Designing a nanobody against an SCP domain-containing protein from Macrococcus

How do you hold a surface that asks for several kinds of chemistry at once? The site here has prolines and aromatic rings that suit greasy partners, lysine and arginine that call for negative charge, an aspartate that calls for the opposite, and an exposed strand whose backbone can pair with a strand of the binder. One small nanobody must answer all of these.

The target is an SCP domain-containing protein from Macrococcus, and the sequence shown may be one domain of it: MNGERTKRGIAPLYYNSNTSVISGTNTRAYEVTRYFSHYRPNGTLFTTAFAPAVRPYVKGENVMRRALRTGEMPTSDARYLAKMMFEQWKQSPDHLQNMLRTSYKRASISVKVAYDAKAKRNYYYAVQIFTTK

The binder is a nanobody, numbered sequentially along the chain shown, and it begins as: QVQLVETGGGLVQAGGSLRLSCVASGGTSSISSMGWFRQAPGKERDFVAGIEWSDGESYYQDSVKGRFTISRDNAKNTVYLQMNSLKPEDTAVYYCKADVVTVGLSVVVDDVWGRGTLVTVSS

Backbone model:
């Protein structure tokens, strides 16, 4: 992510260590495993998953899912997951433009694995949250 | 494009009250929330209060809780800030902000700002 920003002269993003941002990001990752949308299952925008104190600074969301191959075991390898997520988002102009917005200062990321009974496959689900603080 | 116009600023004595209004016009169907920020001289612009457009949930900076009330009139695309028990440290330019949502494969929330209205609280 920061490689694409740096080669364009855009300030790098830092990890957001605020516990309310982390909590909201994890909530979103859980929700997208059941309802793959920028809207929450209750019909409100993703931003309402975040505590009011941080909500004014939550300004963007990227989501993705990717099926595991038949027989592939889920991994918690952070390097693999980061590469998978960013390469997939980078290939999507909308997601890439979101990652490049100059107003963002920090990001938070959560990945969940969930089984899709209809497809009979496990999927990675990832949520990337962008904040201005 | 969404445009915001604030009114209601002015000079008031400590302990007094003031009501700010902000009217939104333009593509207002894209607004997800509205709120108020303030900027005191030499300080950064700080959050004061916000309100969700869909369900009316309001939220406040701790220093204004119990003194300030945000409310909305969706039919008029207007948000209000009732400021009670004003203190000299509440002196600032108050900016209305709208959260304008663009939904595609990703989602972004853009800030649209009003020009601001000055509130001066004298001791």
């Amino acid at each position: 992510m920061n490689g694409e920003r740096t080669k364009r002269g855009i300030a790098p993003l830092y990890y957001n260590s605020n516990t309310s941002v982390i909590s909201g990001t994890n909530t979103r990752a859980y929700e997208v495993t059941r309802y793959f949308s920028h809207y929450r299952p209750n019909g409100t925008l993703f931003t309402t998953a975040f505590a009011p104190a941080v909500r004014p600074y939550v300004k963007g969301e990227n989501v993705m899912r990717r099926a595991l191959r038949t027989g592939e075991m889920p991994t918690s390898d952070a390097r693999y997951l980061a590469k998978m997520m960013f390469e997939q988002w980078k290939q999507s102009p909308d997601h890439l433009q979101n990652m490049l917005r100059t107003s963002y200062k920090r990001a938070s990321i959560s990945v969940k694995v969930a089984y899709d009974a209809k497809a009979k496959r496990n999927y990675y689900y990832a949520v990337q949250i962008f904040t201005t603080k | 494009q969404v445009q915001l116009v604030e009114t209601g600023g002015g000079l008031v004595q400590a302990g007094g009250s003031l009501r700010l209004s902000c009217v939104a016009s333009g593509g207002t169907s894209s607004i997800s929330s509205m709120g108020w920020f303030r900027q005191a001289p030499g300080k950064e612009r700080d959050f004061v209060a916000g309100i969700e457009w869909s369900d009316g949930e309001s939220y406040y900076q701790d220093s204004v809780k119990g003194r300030f009330t945000i409310s909305r009139d969706n039919a008029k695309n207007t948000v209000y800030l009732q400021m009670n028990s004003l203190k000299p440290e509440d002196t600032a330019v108050y900016y209305c902000k709208a959260d304008v949502v663009t939904v595609g494969l990703s989602v972004v929330v853009d800030d649209v700002w009003g020009r601001g209205t000055l509130v001066t609280v004298s001791s």

Structures and outcomes alike are computed, not measured: each effect reported here rests on how a structure prediction model scores the interface. Whether any of these designs really binds is unknown.

Look at the starting interface. In CDR2, the binder's Glu52 and Glu57 form salt bridges with the target's Arg55, while Tyr59 lies against Pro52, Arg55 and Pro56. Framework Phe47 also touches Pro56. CDR3 does the rest: Asp99 and Asp111 pair with the target's Lys59, Asp110 pairs with Arg101, and Val107 and Val109 line up along the target strand, backbone to backbone with Glu61 and Lys59. Each trial below changes the running best, which for now is this starting design.

Our first trial changes one residue near the end of CDR3. Verdict on V108L?

Prediction: Detrimental. The loss is plain, and the running best stays as it is. Val108 sits against the target's Asn98 and Arg101. The model gives no trustworthy placement for the leucine, so its new contacts are unknown. Perhaps the larger side chain is harder to fit beside these two residues.

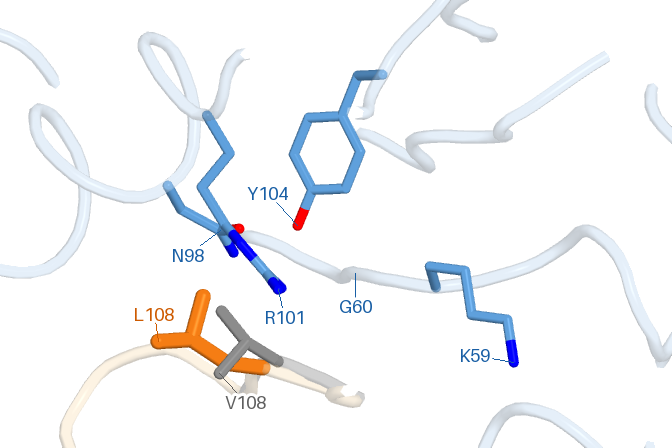
V108L, with the old side chain in gray, the new one in orange and target residues including Asn98 and Arg101 in blue. Dashes in these pictures mark polar contacts in a single prediction; some don't hold up in repeat predictions, and the text doesn't count them.

The next trial makes four edits, two in CDR2 and two in CDR3. I'm tempted to drop S54T, Y59E, L105V and S106A from the panel. Would that mean missing a better binder?

Prediction: No, drop them; binding declines. The running best is unchanged. Before the edits, Ser54 only grazes the target's Thr44, Tyr59 covers Pro52, Arg55 and Pro56, and Leu105 lies on Asp94 while its backbone hydrogen-bonds to His38, Asp94 and His95. Ser106 uses its side chain to hydrogen-bond to the backbone of Asp94. Alanine cannot make that last bond, and glutamate gives up the aromatic ring, so either loss may matter. The new poses are uncertain, and the trial cannot divide the blame.

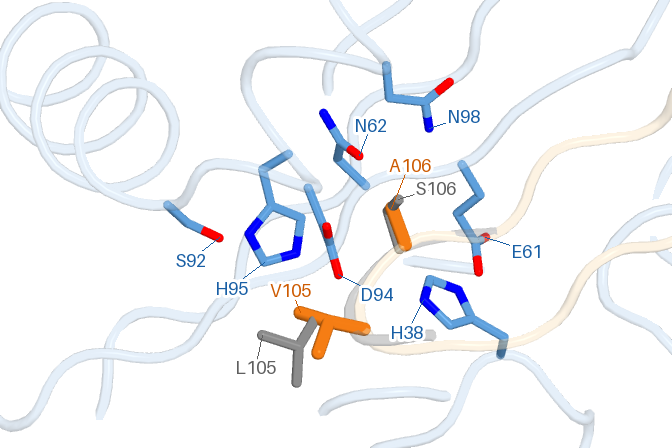
S106A and L105V, drawn with target residues including His38, Asp94, His95 and Asn98.

Now four edits that shift charge and size across CDR2 and CDR3. Estimate whether E52S, Y59K, V103I and L105R together improve, impair, or maintain binding.

Prediction: Likely impair. The design falls plainly behind, and nothing is carried forward. Glu52 starts with a salt bridge to the target's Arg55 and a contact with Thr48; serine has no charge to offer. Y59K also brings a positive charge toward that same arginine, which is a plausible reason for the decline. Val103 has only a slight contact with Tyr39, and Leu105 sits by Asp94. No edited side chain is placed reliably, so the individual effects stay unresolved.

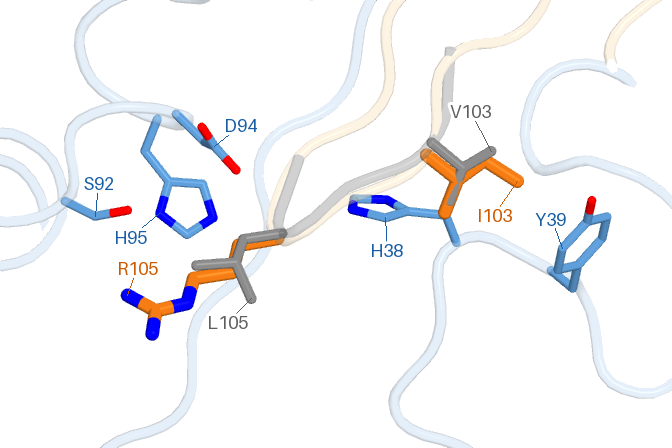
L105R and V103I, drawn with target residues including His38, Tyr39, Asp94 and His95.

Suppose the acid at position 52 is kept but shortened, with three other edits alongside. How would you describe the impact of E52D, Y59L, L105R and D110S on binding?

Prediction: Negative, most likely. The decline is plain, and the running best stands. Asp52 keeps the negative charge that suits the target's Arg55, but Leu59 lacks the ring that tyrosine sets against the prolines, and Ser110 cannot make the salt bridge that Asp110 has with Arg101. Those losses may contribute. Arg105 could in principle suit nearby Asp94, yet the model does not settle where any of the new side chains go.

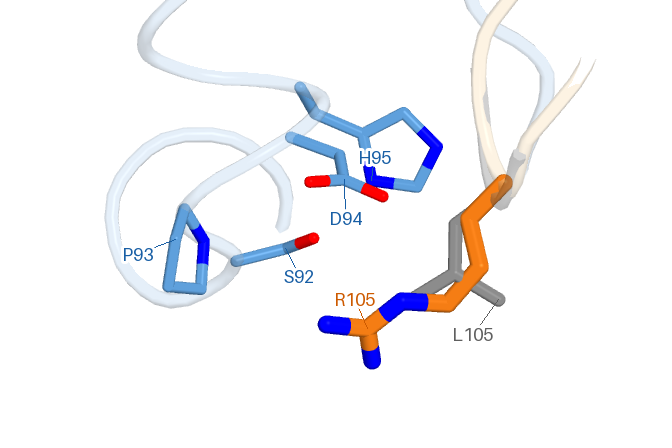
L105R, drawn with target residues including Asp94 and His95.

Here is a single edit on the greasy side of CDR3. Rate V101Q: helps, hurts, or neutral?

Prediction: Hurts. It is a plain loss, and valine stays. Val101 rests against the target's Leu45, one nonpolar side chain on another. Glutamine is longer and polar, so it probably makes a poorer partner for leucine. Its own position is not predicted with any certainty.

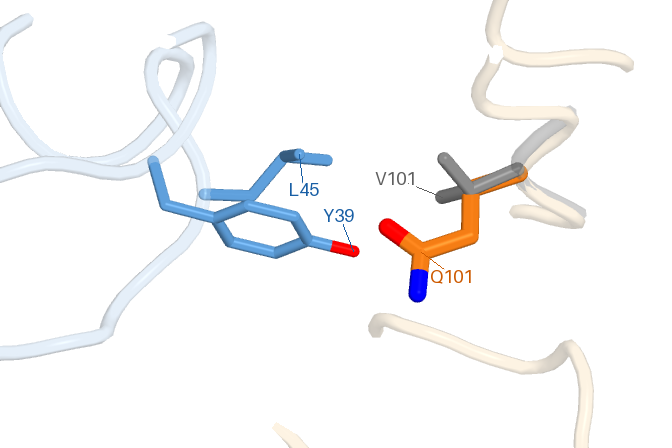
V101Q, drawn with the target's Tyr39 and Leu45.

What happens if a side chain in the middle of the strand pairing is trimmed? Determine whether the V107A variant retains, exceeds, or falls short of the binding of the running best.

Prediction: Exceeds it, and by a large margin. V107A becomes the new running best. Val107 touches the target's His38, Phe46 and Glu61, and its backbone bonds with Glu61 and Asn98. Ala107 keeps those backbone bonds, adds one to His38, and still touches His38 and Phe46. Nearby, Val103 now reaches His38 and Tyr39, although Leu105 and Ser106 each lose a hydrogen bond to Asp94. A smaller side chain may let CDR3 settle better against the strand, an inference that fits the gains but is not proved by them.

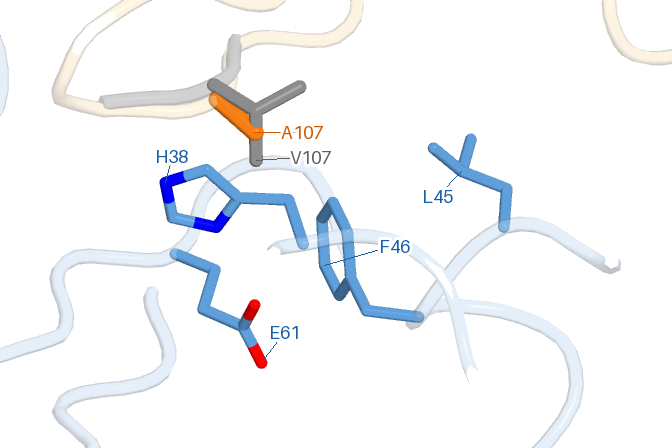
V107A, drawn with the target's His38, Leu45, Phe46 and Glu61.

With Ala107 in place, four more edits arrive together. Verdict on S54D, Y59F, V103K and V109S?

Prediction: Detrimental. The drop is large, and all four are set aside. Val109 lies against the target's Phe46 and Lys59 while its backbone pairs with Lys59. Serine is smaller and more polar, so it offers less to that greasy contact. V103K also puts a charged chain where valine meets His38 and Tyr39. Phe59 keeps a ring, and Ser54 begins with only a marginal contact to Thr44. Any of the edits could be responsible, since the new side chains have no dependable placement.

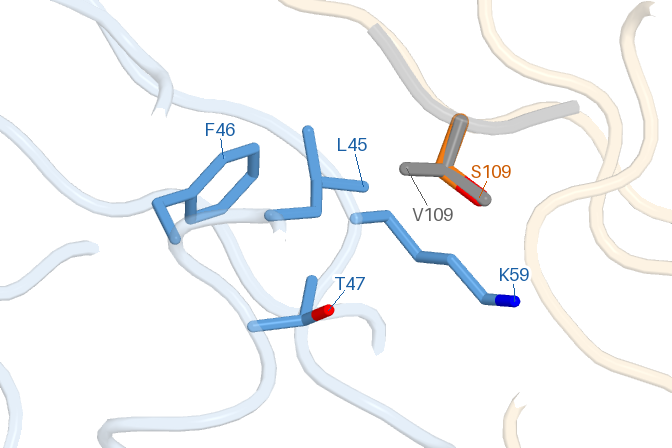
V109S, drawn with the target's Leu45, Phe46, Thr47 and Lys59.

Next, a glycine in CDR3 takes on a long, positive side chain. I'm tempted to drop G104R from the panel. Would that mean missing a better binder?

Prediction: No, it binds about the same. The running best keeps its glycine. Gly104 only brushes the target's His38, whereas Arg104 lies against Asp94, an opposite charge. Leu105 also regains a backbone hydrogen bond to Asp94 and touches His95. These contacts look favorable, yet they bring no predicted gain, and the contacts alone don't say why.

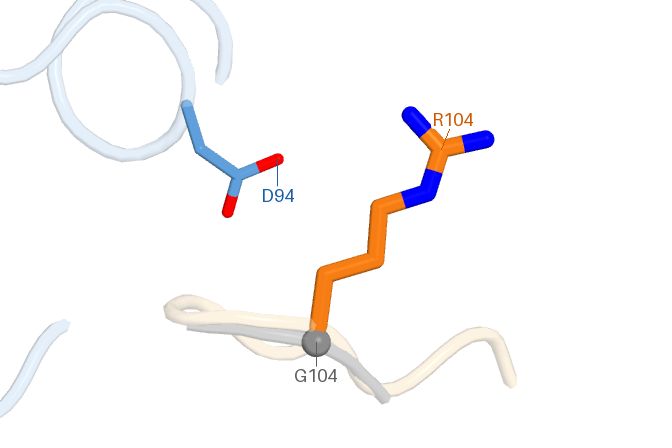
G104R, drawn with the target's Asp94.

One position along, a greasy side chain becomes a small polar one. Estimate whether L105S improves, impairs, or maintains binding.

Prediction: Likely maintains. The edit is not carried forward. Leu105 lies against the target's Asp94, with backbone hydrogen bonds to His38 and His95. Ser105 keeps both backbone bonds and adds a hydrogen bond to Asp94, while neighboring Ser106 recovers its bond to the backbone of Asp94. Polar contact with an acid may simply make up for the lost bulk.

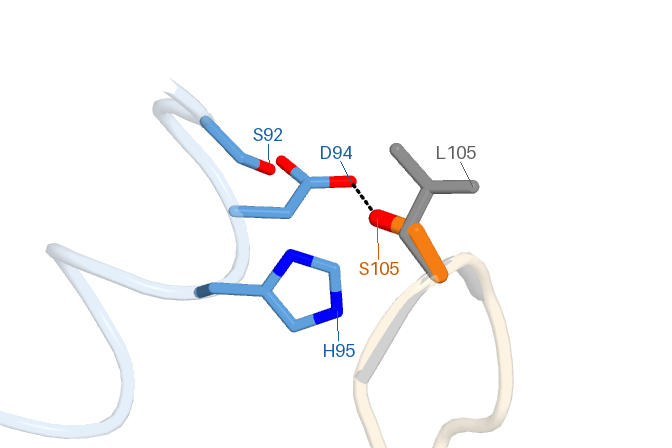
L105S, drawn with the target's Ser92, Asp94 and His95.

The same serine now returns with three companions, one of them in CDR1. How would you describe the impact of S33W, L105S, V108T and V109I on binding?

Prediction: Positive, most likely. The gain is plain, and all four edits enter the running best. Ser33 has no steady contact, but Trp33 reaches the target's Pro56, a natural partner for a large aromatic ring. Thr108 touches Asn98 as well as Arg101, and Ile109 keeps the strand pairing with Lys59 while losing contact with Phe46. In CDR2, Glu57 gains contact with Pro52, and Tyr59 with Ala53. L105S alone makes little difference in the preceding trial, so the improvement probably needs one or more of the others; which one is not shown.

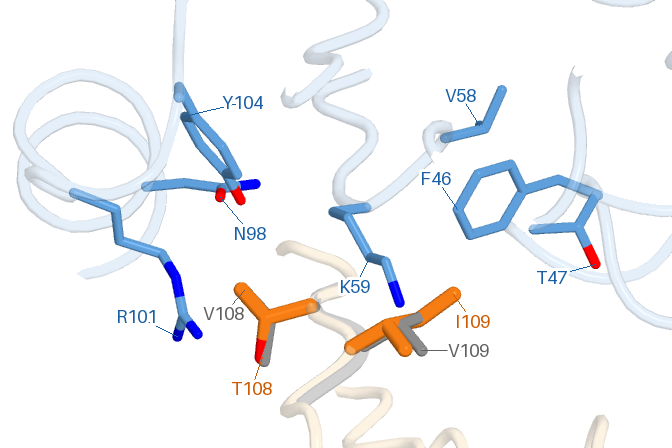
V109I and V108T, drawn with target residues including Phe46, Lys59, Asn98 and Arg101.

What if CDR3 is altered at four places around that serine? Rate G104L, S105G, S106Y and D110L: helps, hurts, or neutral?

Prediction: Hurts. The loss is large, and the running best is untouched. Gly105 keeps a backbone bond to the target's His95 but loses the one to His38 and the contact with Asp94. Tyr106 still touches Asp94 and Asn98, but no longer bonds to the backbone of Asp94 or reaches His95. Leu110 has no charge, so the salt bridge with Arg101 is gone. Leu104 finds no steady partner. Fewer polar contacts may explain the fall, though the edits cannot be separated.

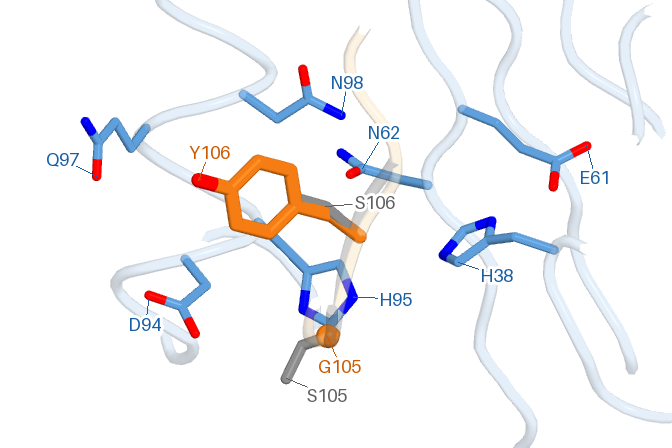
S106Y and S105G, drawn with target residues including His38, Asp94, His95 and Asn98.

Consider a set that adds one salt bridge and removes another. Determine whether the Y59W, K97E, V103A and D111P variant retains, exceeds, or falls short of the binding of the running best.

Prediction: Falls short of it, by a wide margin. None of the edits is kept. Lys97 sits close to the target's Lys59, like charge near like, and Glu97 turns that into a salt bridge. But Pro111 gives up the salt bridge that Asp111 makes with the same lysine, and Ala103 loses contact with His38. Trp59 still touches Pro52 but not Ala53. The new salt bridge evidently does not make up for whatever the set loses, and the trial does not show which edit costs most.

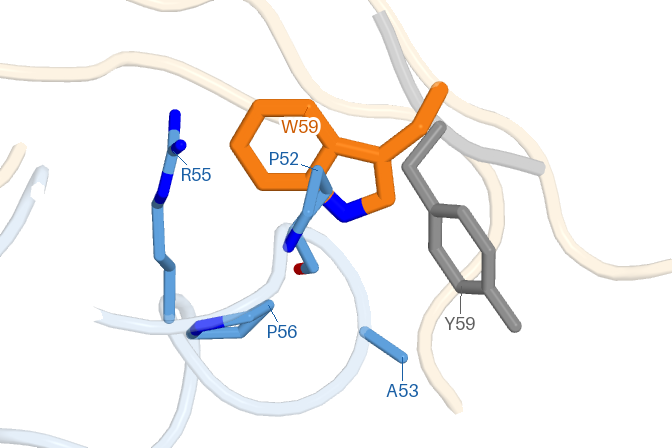
Y59W, drawn with the target's Pro52, Ala53, Arg55 and Pro56.

Turn to CDR1, where a small polar residue becomes greasy. Verdict on S32V?

Prediction: Detrimental. It is a plain loss, and serine remains. This one is puzzling. Ser32 has only a glancing contact with the target's Leu45, while Val32 rests on it properly, and Thr108 gains a hydrogen bond to Arg101. On paper both changes look welcome, so the contacts don't explain the result.

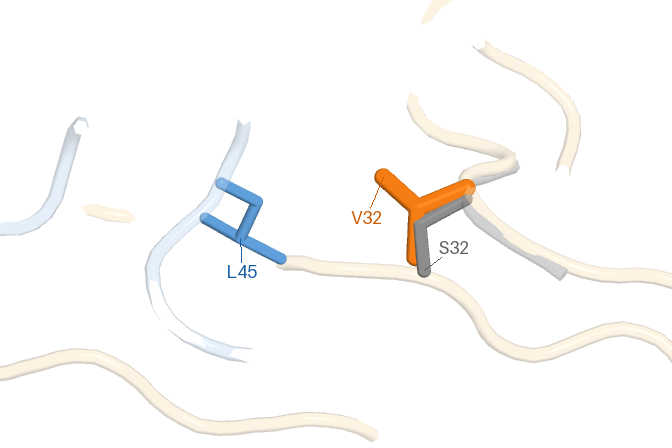
S32V, drawn with the target's Leu45.

A little earlier in CDR1, a serine becomes a large charged residue. I'm tempted to drop S29R from the panel. Would that mean missing a better binder?

Prediction: No, it binds about the same. The running best keeps Ser29. Neither serine nor arginine makes a steady contact with the target, so a small effect is what one would expect.

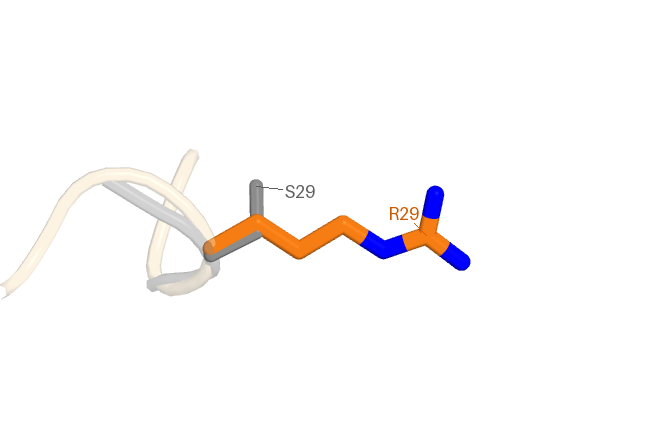
S29R, with no target residue close enough to be drawn.

Now a charge is reversed opposite an arginine. Estimate whether D110K improves, impairs, or maintains binding.

Prediction: Likely maintains. The edit is not adopted. Asp110 has a salt bridge with the target's Arg101; Lys110 carries the same charge as that arginine and makes only light contact. Meanwhile, the backbone of Ile109 gains a hydrogen bond to Arg101, which may offset part of the loss. At least in this setting, the salt bridge seems less important than it looks.

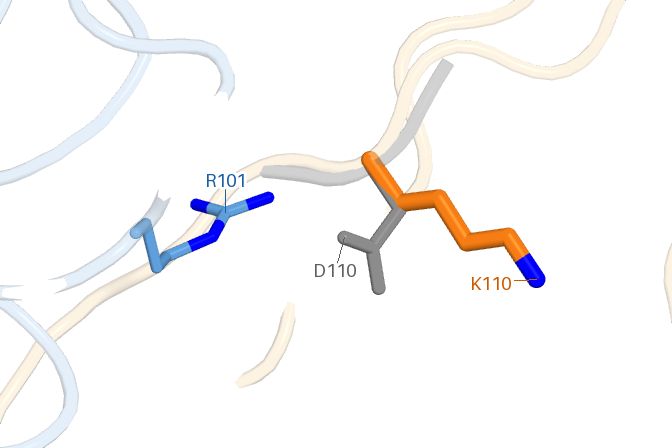
D110K, drawn with the target's Arg101.

Two tyrosines now go into the middle of CDR3, with further edits beside them. How would you describe the impact of Y59L, G104P, S106Y and A107Y on binding?

Prediction: Negative, most likely. The decline is large, and the running best holds. Ala107 is a small residue against the target's His38 and Phe46, with backbone bonds to Glu61 and Asn98. Tyrosine is far bulkier, and crowding there is a reasonable suspicion. Tyr106 also replaces the serine that bonds to the backbone of Asp94, and Leu59 removes a ring from Pro52 and Ala53. The model cannot place the new side chains with assurance, so the blame remains shared.

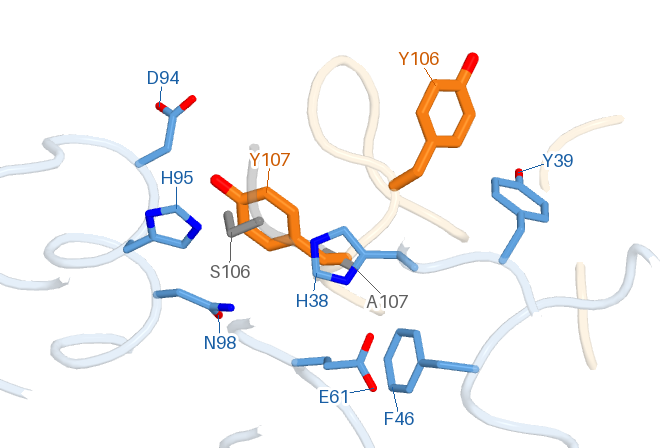
A107Y and S106Y, drawn with target residues including His38, Phe46, Glu61, Asp94 and Asn98.

Finally, one aromatic residue replaces another in CDR2, this time on its own. Rate Y59W: helps, hurts, or neutral?

Prediction: Neutral. The running best keeps its tyrosine. Tyr59 and Trp59 both lie against the target's Pro52 and Ala53, so the ring contact survives the exchange. This also suggests that the large loss seen when Y59W came with K97E, V103A and D111P owes more to those companions, or to the combination, than to the tryptophan alone.

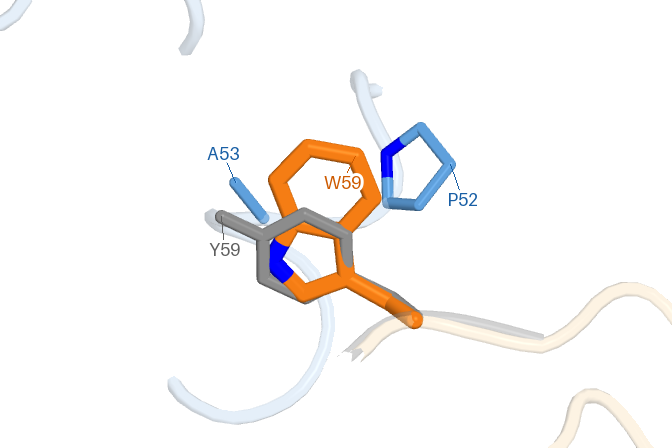
Y59W, drawn with the target's Pro52 and Ala53.

The overall best is therefore the design carrying S33W, L105S, V107A, V108T and V109I, predicted to be far better than the start, with moderate confidence in its interface: QVQLVETGGGLVQAGGSLRLSCVASGGTSSISWMGWFRQAPGKERDFVAGIEWSDGESYYQDSVKGRFTISRDNAKNTVYLQMNSLKPEDTAVYYCKADVVTVGSSATIDDVWGRGTLVTVSS

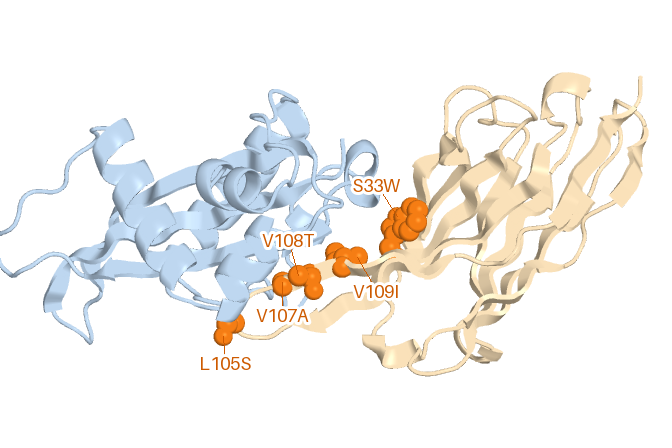
The whole final complex, with the target in pale blue, the binder in pale orange and the side chains that differ from the start as orange spheres.

So what does this target want from a binder? The predictions favor a CDR3 that lies along the target strand, with backbone pairing to Lys59 and Glu61. At position 107 they favor a small side chain: alanine in place of valine is the clearest single gain, and tyrosine appears only in a set that loses badly. At 109 they lean toward a greasy, branched residue, valine or isoleucine, while serine appears in a losing set. At 108, threonine belongs to a winning set and leucine loses on its own. At 101, valine suits Leu45 better than glutamine does.

Around Asp94, the predictions favor small polar side chains. Serine at 105 does as well as leucine, and serine at 106 is worth keeping, since alanine and tyrosine there occur only in losing sets. Glycine at 104 can become arginine without harm, but also without gain.

On the proline side, an aromatic residue at 59 looks sensible. Tryptophan matches tyrosine when tested alone, whereas glutamate, lysine, leucine and phenylalanine all sit in losing sets, so their own effects are unknown. Tryptophan at 33 adds contact with Pro56 within a winning set. Acids at 52 and 57 answer Arg55, and those at 99 and 111 answer Lys59; keeping them is prudent, though no edit tests any of them alone. The acid at 110 appears more replaceable, since lysine there costs little.

What is best avoided, by these predictions, is bulk at 107, a polar chain facing Leu45 at 101, and many simultaneous changes in CDR3. Remember S32V and G104R too: an added contact is not always a predicted gain.